# Fitting a nanobody to a loop-rich site on a KaiB domain

This site on a KaiB domain-containing protein from Agreia poses a mixed chemical problem. It is built mostly from loops, where aromatic and aliphatic side chains lie among charged residues and backbone groups. A binder has to cover the nonpolar surface without leaving polar atoms buried and unpaired. All the structures and binding effects described here come from computer prediction, and none has been measured.

Target sequence: MTETSTPRSAELTLLVAGESSATRSARATLDTLIGDGLAEASHVRVIDILQQPDYALRYRVYFTPSLIVETSTATTTIVGDLHELDEVRSLLAAA

Starting nanobody (VHH) sequence: QVQLQESGGGLVQPGGSLRLSCAASGFTFSDAPMSWVRQAPGEGREWVSSIDPDGDIRFYAKSVKGRFTIARDNVKNTLYLLMDSLKSDDTAVYYCAKSAGFDIFNYASWGQGTQVTVSS

The predicted pose of the binder on its target:
Amino acid sequence: MTETSTPRSAELTLLVAGESSATRSARATLDTLIGDGLAEASHVRVIDILQQPDYALRYRVYFTPSLIVETSTATTTIVGDLHELDEVRSLLAAA
Amino acid sequence: QVQLQESGGGLVQPGGSLRLSCAASGFTFSDAPMSWVRQAPGEGREWVSSIDPDGDIRFYAKSVKGRFTIARDNVKNTLYLLMDSLKSDDTAVYYCAKSAGFDIFNYASWGQGTQVTVSS
Repeated sequence: MTETSTPRSAELTLLVAGESSATRSARATLDTLIGDGLAEASHVRVIDILQQPDYALRYRVYFTPSLIVETSTATTTIVGDLHELDEVRSLLAAA
Repeated sequence: QVQLQESGGGLVQPGGSLRLSCAASGFTFSDAPMSWVRQAPGEGREWVSSIDPDGDIRFYAKSVKGRFTIARDNVKNTLYLLMDSLKSDDTAVYYCAKSAGFDIFNYASWGQGTQVTVSS
């Protein structure tokens, strides 16, 4: 059995559009999740859709910041400044 | 000129329901993501809910999720907020808002607001 780490290997993509206080807050939340062991840094990326607009179309994103959480079972989008850590933690714990 | 006109507010008892409407003109409504924002007395503005242009993707603040439903009618150029299981904490002026860009908290335009009061 080679799957001991797989249930916790969520892929996290934060879509942003330049700088804002909401984006800074969302980035800080990602840092906290990595520090708490709920997310792996190698599975977290931040993409600025002003520089890479194809990602906004790919994910059908009209609002930033948007955190896209991809697990083996689901894809979920959370929008906003992500200051509600409990919501994000619950999603990752269920992964 | 972007114009947004909210209506449907009122006085309601806890547990009650209301439906807010927002008539939109002066822009291509069906191309615009839209939001509801509220402001309680003495508080800052609080994001409530947002909806994509097609009406397929909807987002809610934690405080209202499961109780409120955002919807739109792109034929009538109207945004809706269906509010169920209302609580006293929902008392606020509710604003229909058009985003200034992608930032969910940055608004270029909003209406005059409609008052929702939840009291026993």

Residues are numbered sequentially along each chain, with no antibody numbering scheme. In the starting model, the binder's CDR1 and CDR2 loops gather around target Y62 and F63, while CDR3 runs along target T64 and reaches A22, G80 and D81. Each trial makes a substitution in the template, meaning the best design so far, and is judged against it.

## Trial 1: P53->W

Binder P53, in CDR2, rests against target Y62. Replacing it with tryptophan brings a large predicted loss, and the template keeps proline. The variant has no reliable pose, so its contacts are unknown. The bulky indole may not fit beside Y62, and the loop may also need proline's rigidity.

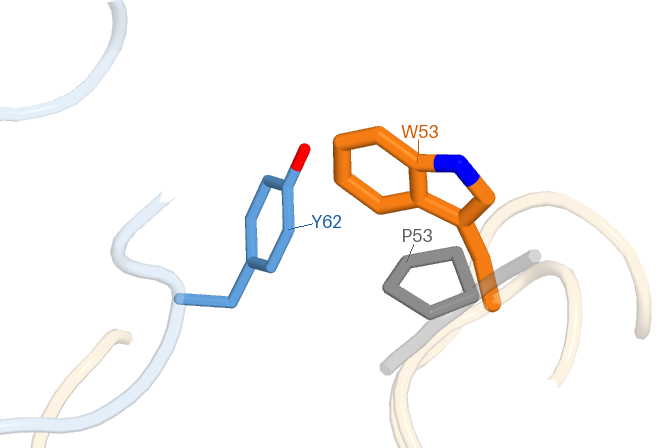
P53->W is shown beside target Y62, with the old side chain in gray, the new one in orange and the target in blue. Dashes in these pictures mark polar contacts in a single prediction; some don't hold up in repeat predictions, and the text doesn't count them.

## Trial 2: F105->L

Leucine replaces the CDR3 phenylalanine that lies against target A22, G80 and D81. The predicted loss is large, and the substitution is dropped. No dependable complex emerges. Leucine is still hydrophobic, so the likely shortfall is the reach and flat face of the ring.

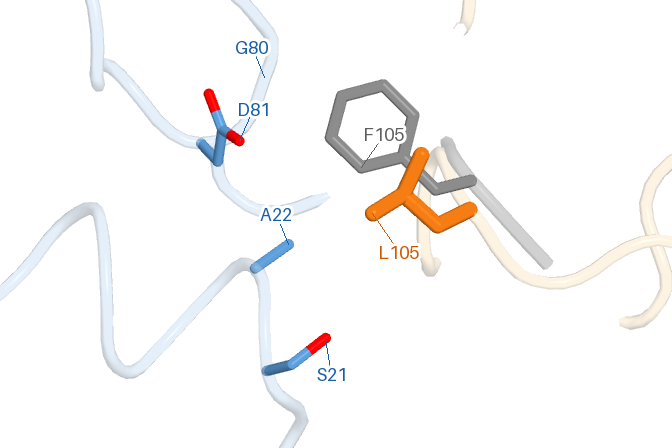
F105->L is shown with target S21, A22, G80 and D81.

## Trial 3: S50->L

Binder S50, a small CDR2 residue touching target F63, becomes leucine. The result is a large predicted loss, so serine stays. The binder's placement becomes uncertain. Leucine is normally a good partner for a phenyl ring, but there is probably too little room for it here.

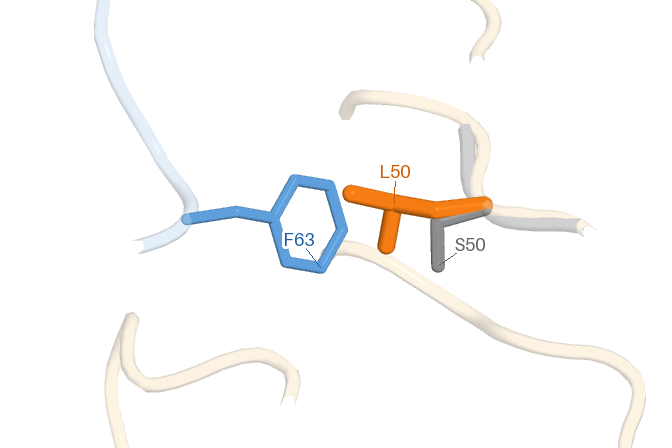
S50->L is shown near target F63, with the variant laid onto the template's pose.

## Trial 4: F102->L

In CDR3, F102 contacts target A17, I49, Y62 and T64, and its backbone hydrogen-bonds to that of T64. Leucine in its place causes a large predicted loss and is not kept. There is no trustworthy pose to inspect, but the ring plausibly fills a space that leucine cannot, steadying the backbone pairing as it does so.

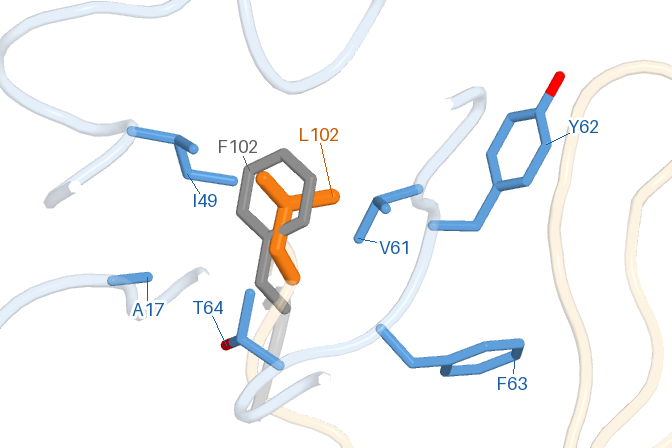
F102->L is shown among target A17, I49, V61, Y62, F63 and T64.

## Trial 5: F105->Y

This substitution adds a hydroxyl to the CDR3 ring that meets target A22, G80 and D81. It yields a predicted gain, and Y105 enters the template. Tyrosine keeps the same packing partners and adds a hydrogen bond to the backbone of D81. The benefit probably comes from pairing a polar group on the target while preserving the ring's fit.

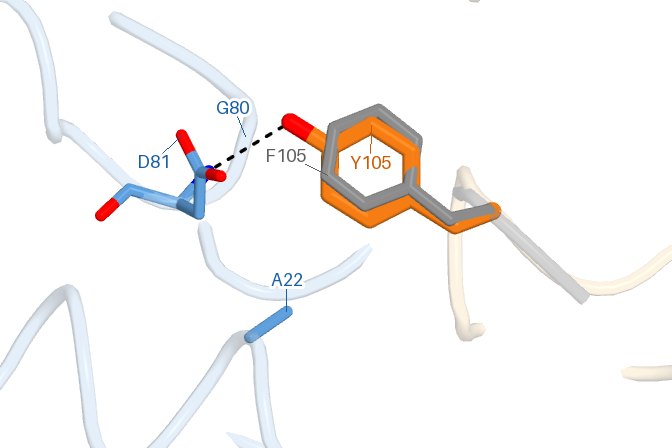
F105->Y is shown with target A22, G80 and D81.

## Trial 6: S35->M

Binder S35, in CDR1, only grazes target F63. With methionine there, a large loss is predicted, and the template is unchanged. The model cannot place this variant with confidence. Position 35 usually sits close against the body of a nanobody, so a long side chain may displace neighboring binder residues.

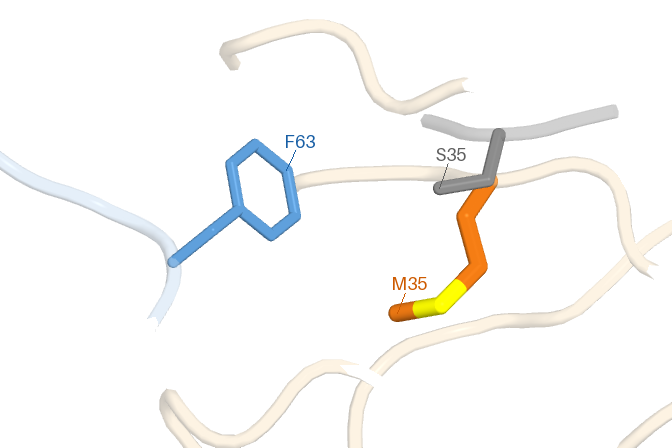
S35->M is shown near target F63.

## Trial 7: Y105->N

Asparagine replaces the CDR3 tyrosine that covers target A22, G80 and D81 and bonds to the D81 backbone. A large predicted loss follows, so Y105 remains. No firm pose is found. Asparagine can form hydrogen bonds, but it is probably too short to reach the same partner, and like leucine it has no ring.

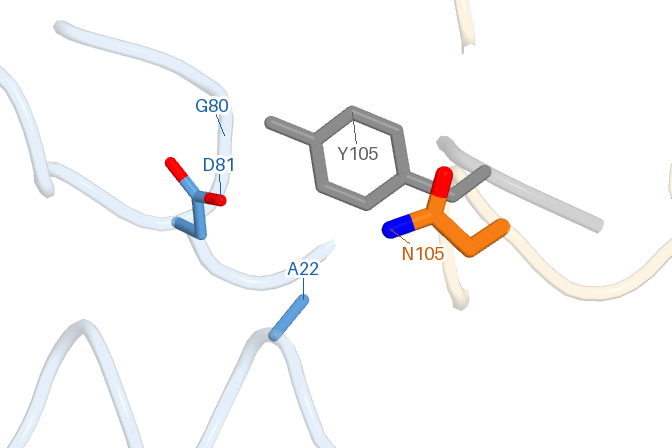
Y105->N is shown with target A22, G80 and D81.

## Trial 8: F59->L

Binder F59, in CDR2, spans target F63 and the strand residues T77 and V79. Changing it to leucine produces a large predicted loss, and phenylalanine is retained. The new contacts cannot be assigned. A smaller, branched side chain may be unable to bridge the loop and the strand.

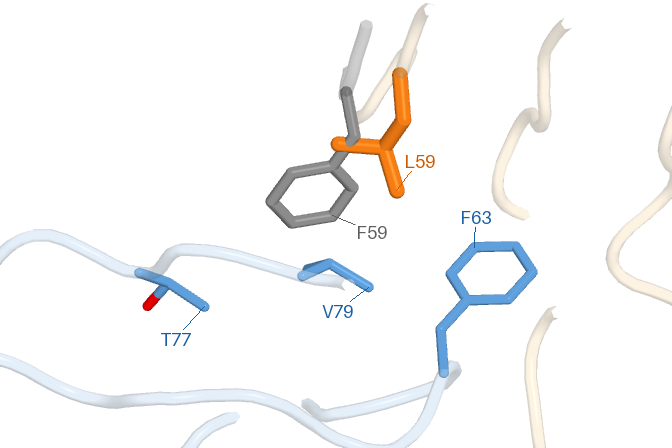
F59->L is shown with target F63, T77 and V79.

## Trial 9: P33->M

Methionine takes the place of the CDR1 proline nestled against target Y62 and F63. The variant shows a large predicted loss and is set aside. Its binding geometry is unresolved. Proline's compact ring often stacks well on aromatic faces, and a long, flexible chain is likely a poor replacement.

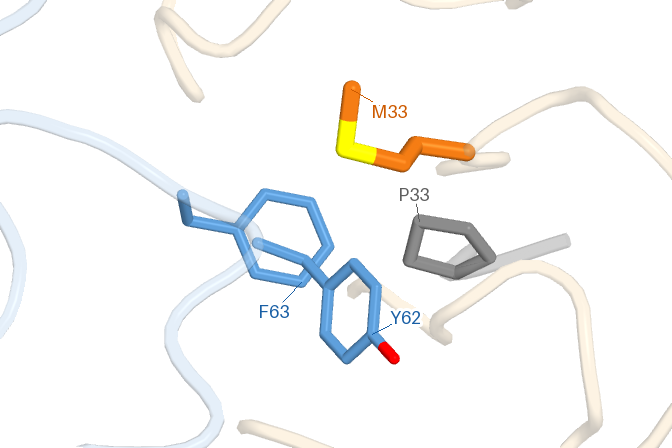
P33->M is shown beside target Y62 and F63.

## Trial 10: G101->F

Binder G101, in CDR3, makes only glancing contact with target Y62. Introducing phenylalanine leads to a large predicted loss, so glycine stays. No convincing arrangement of the two proteins results. The ring may crowd the interface, or the loop may need a backbone shape that glycine adopts most easily.

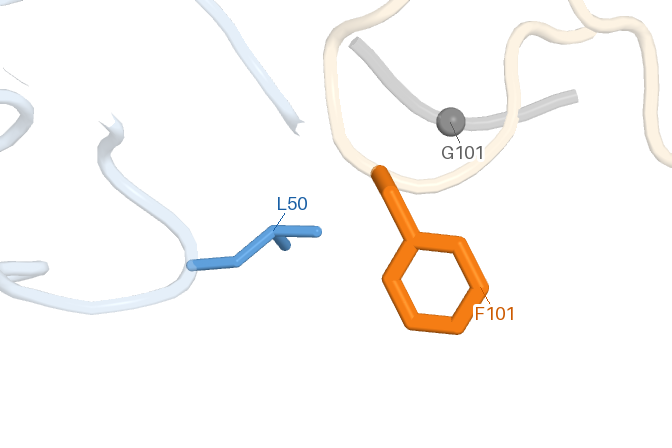
G101->F is shown with target L50.

## Trial 11: G101->L

The same glycine at the edge of target Y62 now becomes leucine. This too gives a large predicted loss and is discarded. The pose is again uncertain. Similar results with aromatic and aliphatic side chains suggest a limit set by space or backbone geometry, although small replacements are untested.

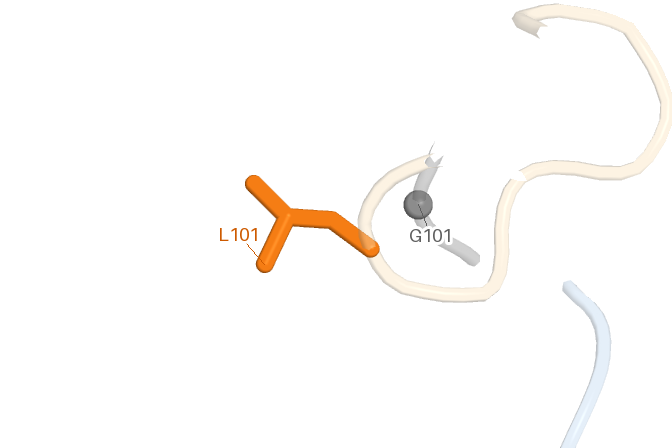
G101->L is shown with no target residue close enough to be drawn.

## Trial 12: D103->N

In the current template, D103 of CDR3 lightly touches target S20 and T64. Asparagine removes its charge while keeping nearly the same shape. Predicted binding is essentially unchanged, and the template keeps aspartate. N103 makes the same faint contacts, which suggests that the charge contributes little.

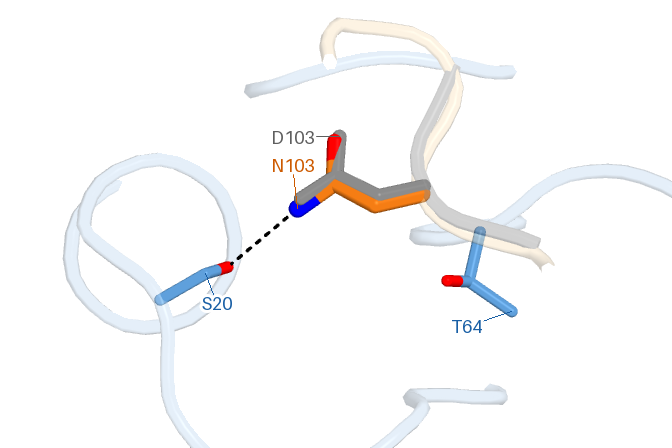
D103->N is shown with target S20 and T64.

## Trial 13: F102->G

Glycine removes the CDR3 side chain that sits among target A17, I49, Y62 and T64, at a position whose backbone pairs with T64. The predicted loss is large, and F102 is kept. The variant cannot be positioned reliably. Glycine still has the backbone groups for pairing, so this result, like that with leucine, points to the ring as an anchor.

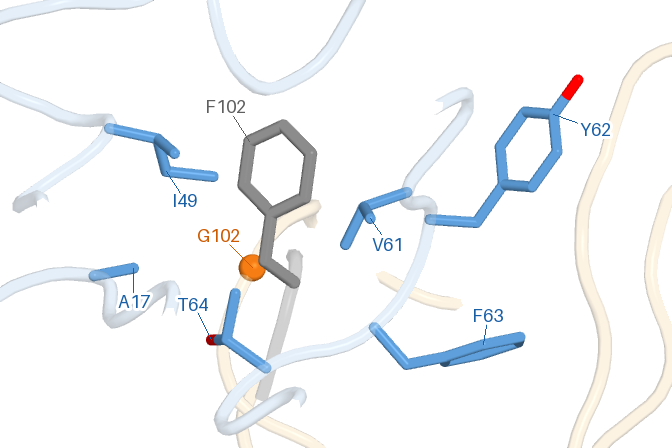
F102->G is shown among target A17, I49, V61, Y62, F63 and T64.

## Trial 14: D103->S

Serine shortens the CDR3 residue that brushes target S20 and T64. A predicted loss results, leaving aspartate in place. S103 keeps only a marginal contact with T64. Binder F102 gains a backbone hydrogen bond to target T64 but loses its packing against A17 and T64, and binder K62 loses a salt bridge to target E84. Since asparagine is tolerated, a side chain of aspartate's size may help to seat the neighboring ring.

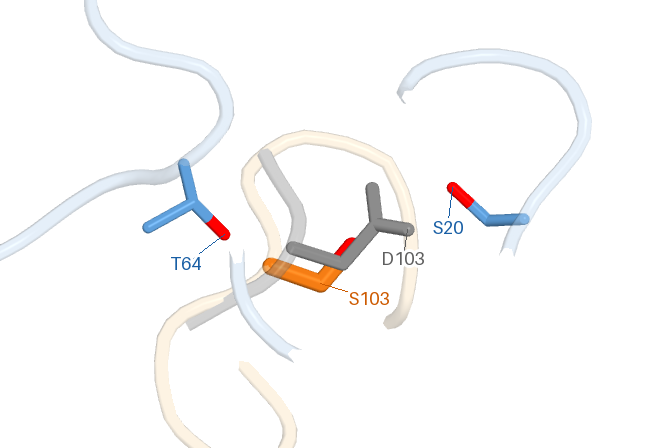
D103->S is shown with target S20 and T64.

## Trial 15: S99->H

Binder S99, at the start of CDR3, scarcely reaches target F63. Histidine here brings a predicted gain and joins Y105 in the template. H99 now lies against F63. Its flat imidazole probably fills space that serine leaves open, giving the target ring another surface to rest on.

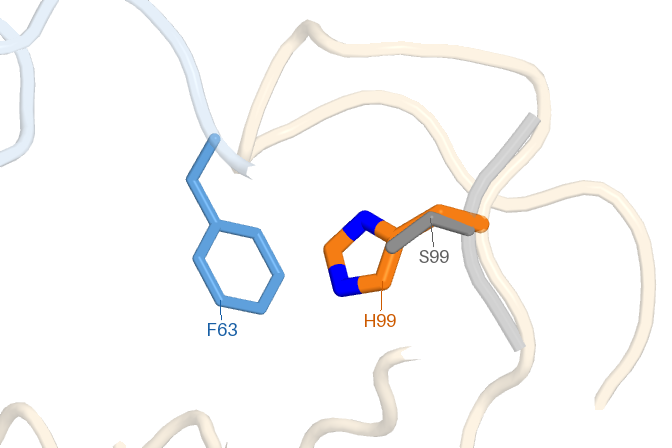
S99->H is shown beside target F63.

## Trial 16: S50->R

Arginine replaces the CDR2 serine that contacts target F63. The outcome is a large predicted loss, and the template retains S50. No credible pose is available. Burying a charge could be costly, but uncharged leucine also fares badly here, so excess size is the simpler explanation.

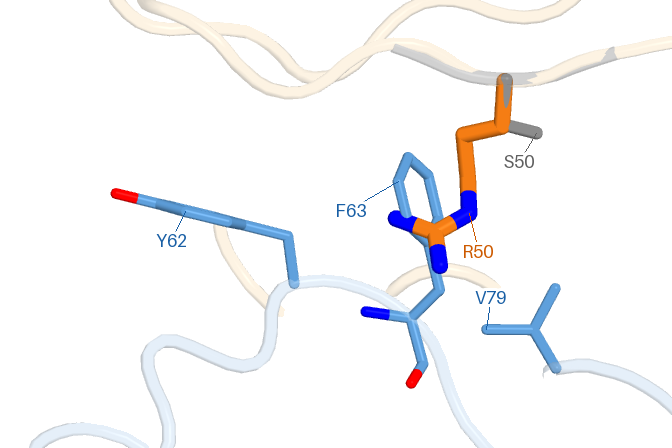
S50->R is shown with target Y62, F63 and V79, with the variant laid onto the template's pose.

## Trial 17: I57->Q

Binder I57, in CDR2, has no consistent contact with the target. Substituting glutamine gives a predicted gain, and Q57 is carried forward. It forms a hydrogen bond to the backbone of target R60. The longer, polar side chain likely helps by reaching a partner that isoleucine's hydrocarbon cannot bond to.

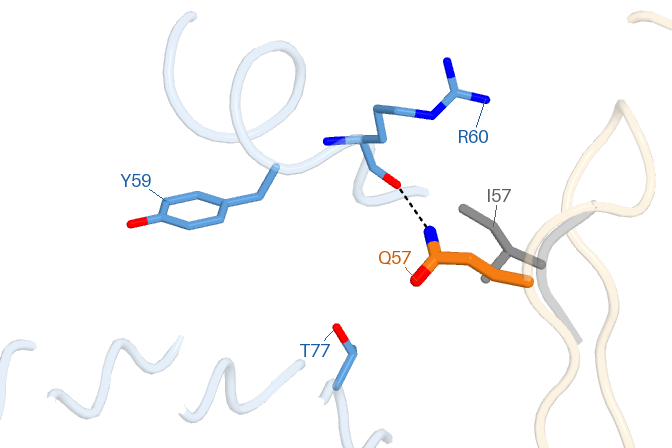
I57->Q is shown with target Y59, R60 and T77.

## The resulting design

The best design of the series combines F105->Y, S99->H and I57->Q. It shows a large predicted gain over the start, and its interface is modelled with confidence.

Final sequence: QVQLQESGGGLVQPGGSLRLSCAASGFTFSDAPMSWVRQAPGEGREWVSSIDPDGDQRFYAKSVKGRFTIARDNVKNTLYLLMDSLKSDDTAVYYCAKHAGFDIYNYASWGQGTQVTVSS

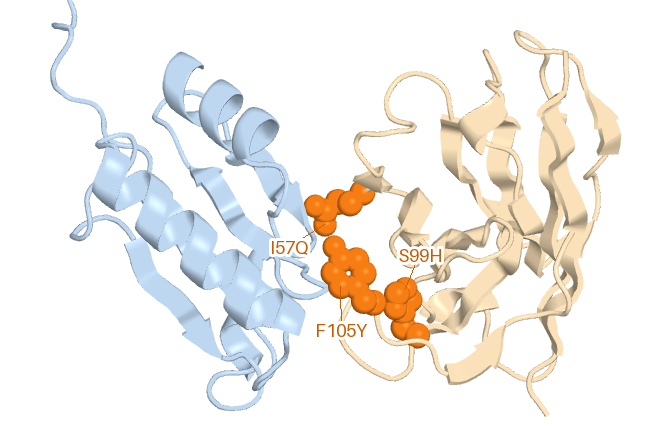
The whole final complex is shown with the target in pale blue, the binder in pale orange and the substituted side chains Q57, H99 and Y105 as orange spheres.

## What this target wants from a binder

The predictions favor a close fit around target Y62 and F63, with aromatic residues at binder positions 59, 102 and 105 carrying much of the interface. Leucine is an inadequate replacement at each. Tyrosine at 105 and glutamine at 57 are favored, probably because they hydrogen-bond to the target backbone, and histidine at 99 adds packing against target F63.

The final model also has binder W47 and I104 against target V79, and salt bridges from binder D54, K62 and K65 to target R60, E84 and E87 respectively. No trial varies these binder positions, so their importance is untested.

Elsewhere on the binder, the predictions favor keeping proline at 33 and 53, serine at 35 and 50, glycine at 101, and aspartate or asparagine at 103. They argue against trimming the aromatic anchors, shortening residue 103 to serine, or putting bulky side chains in place of those prolines, serines and glycine.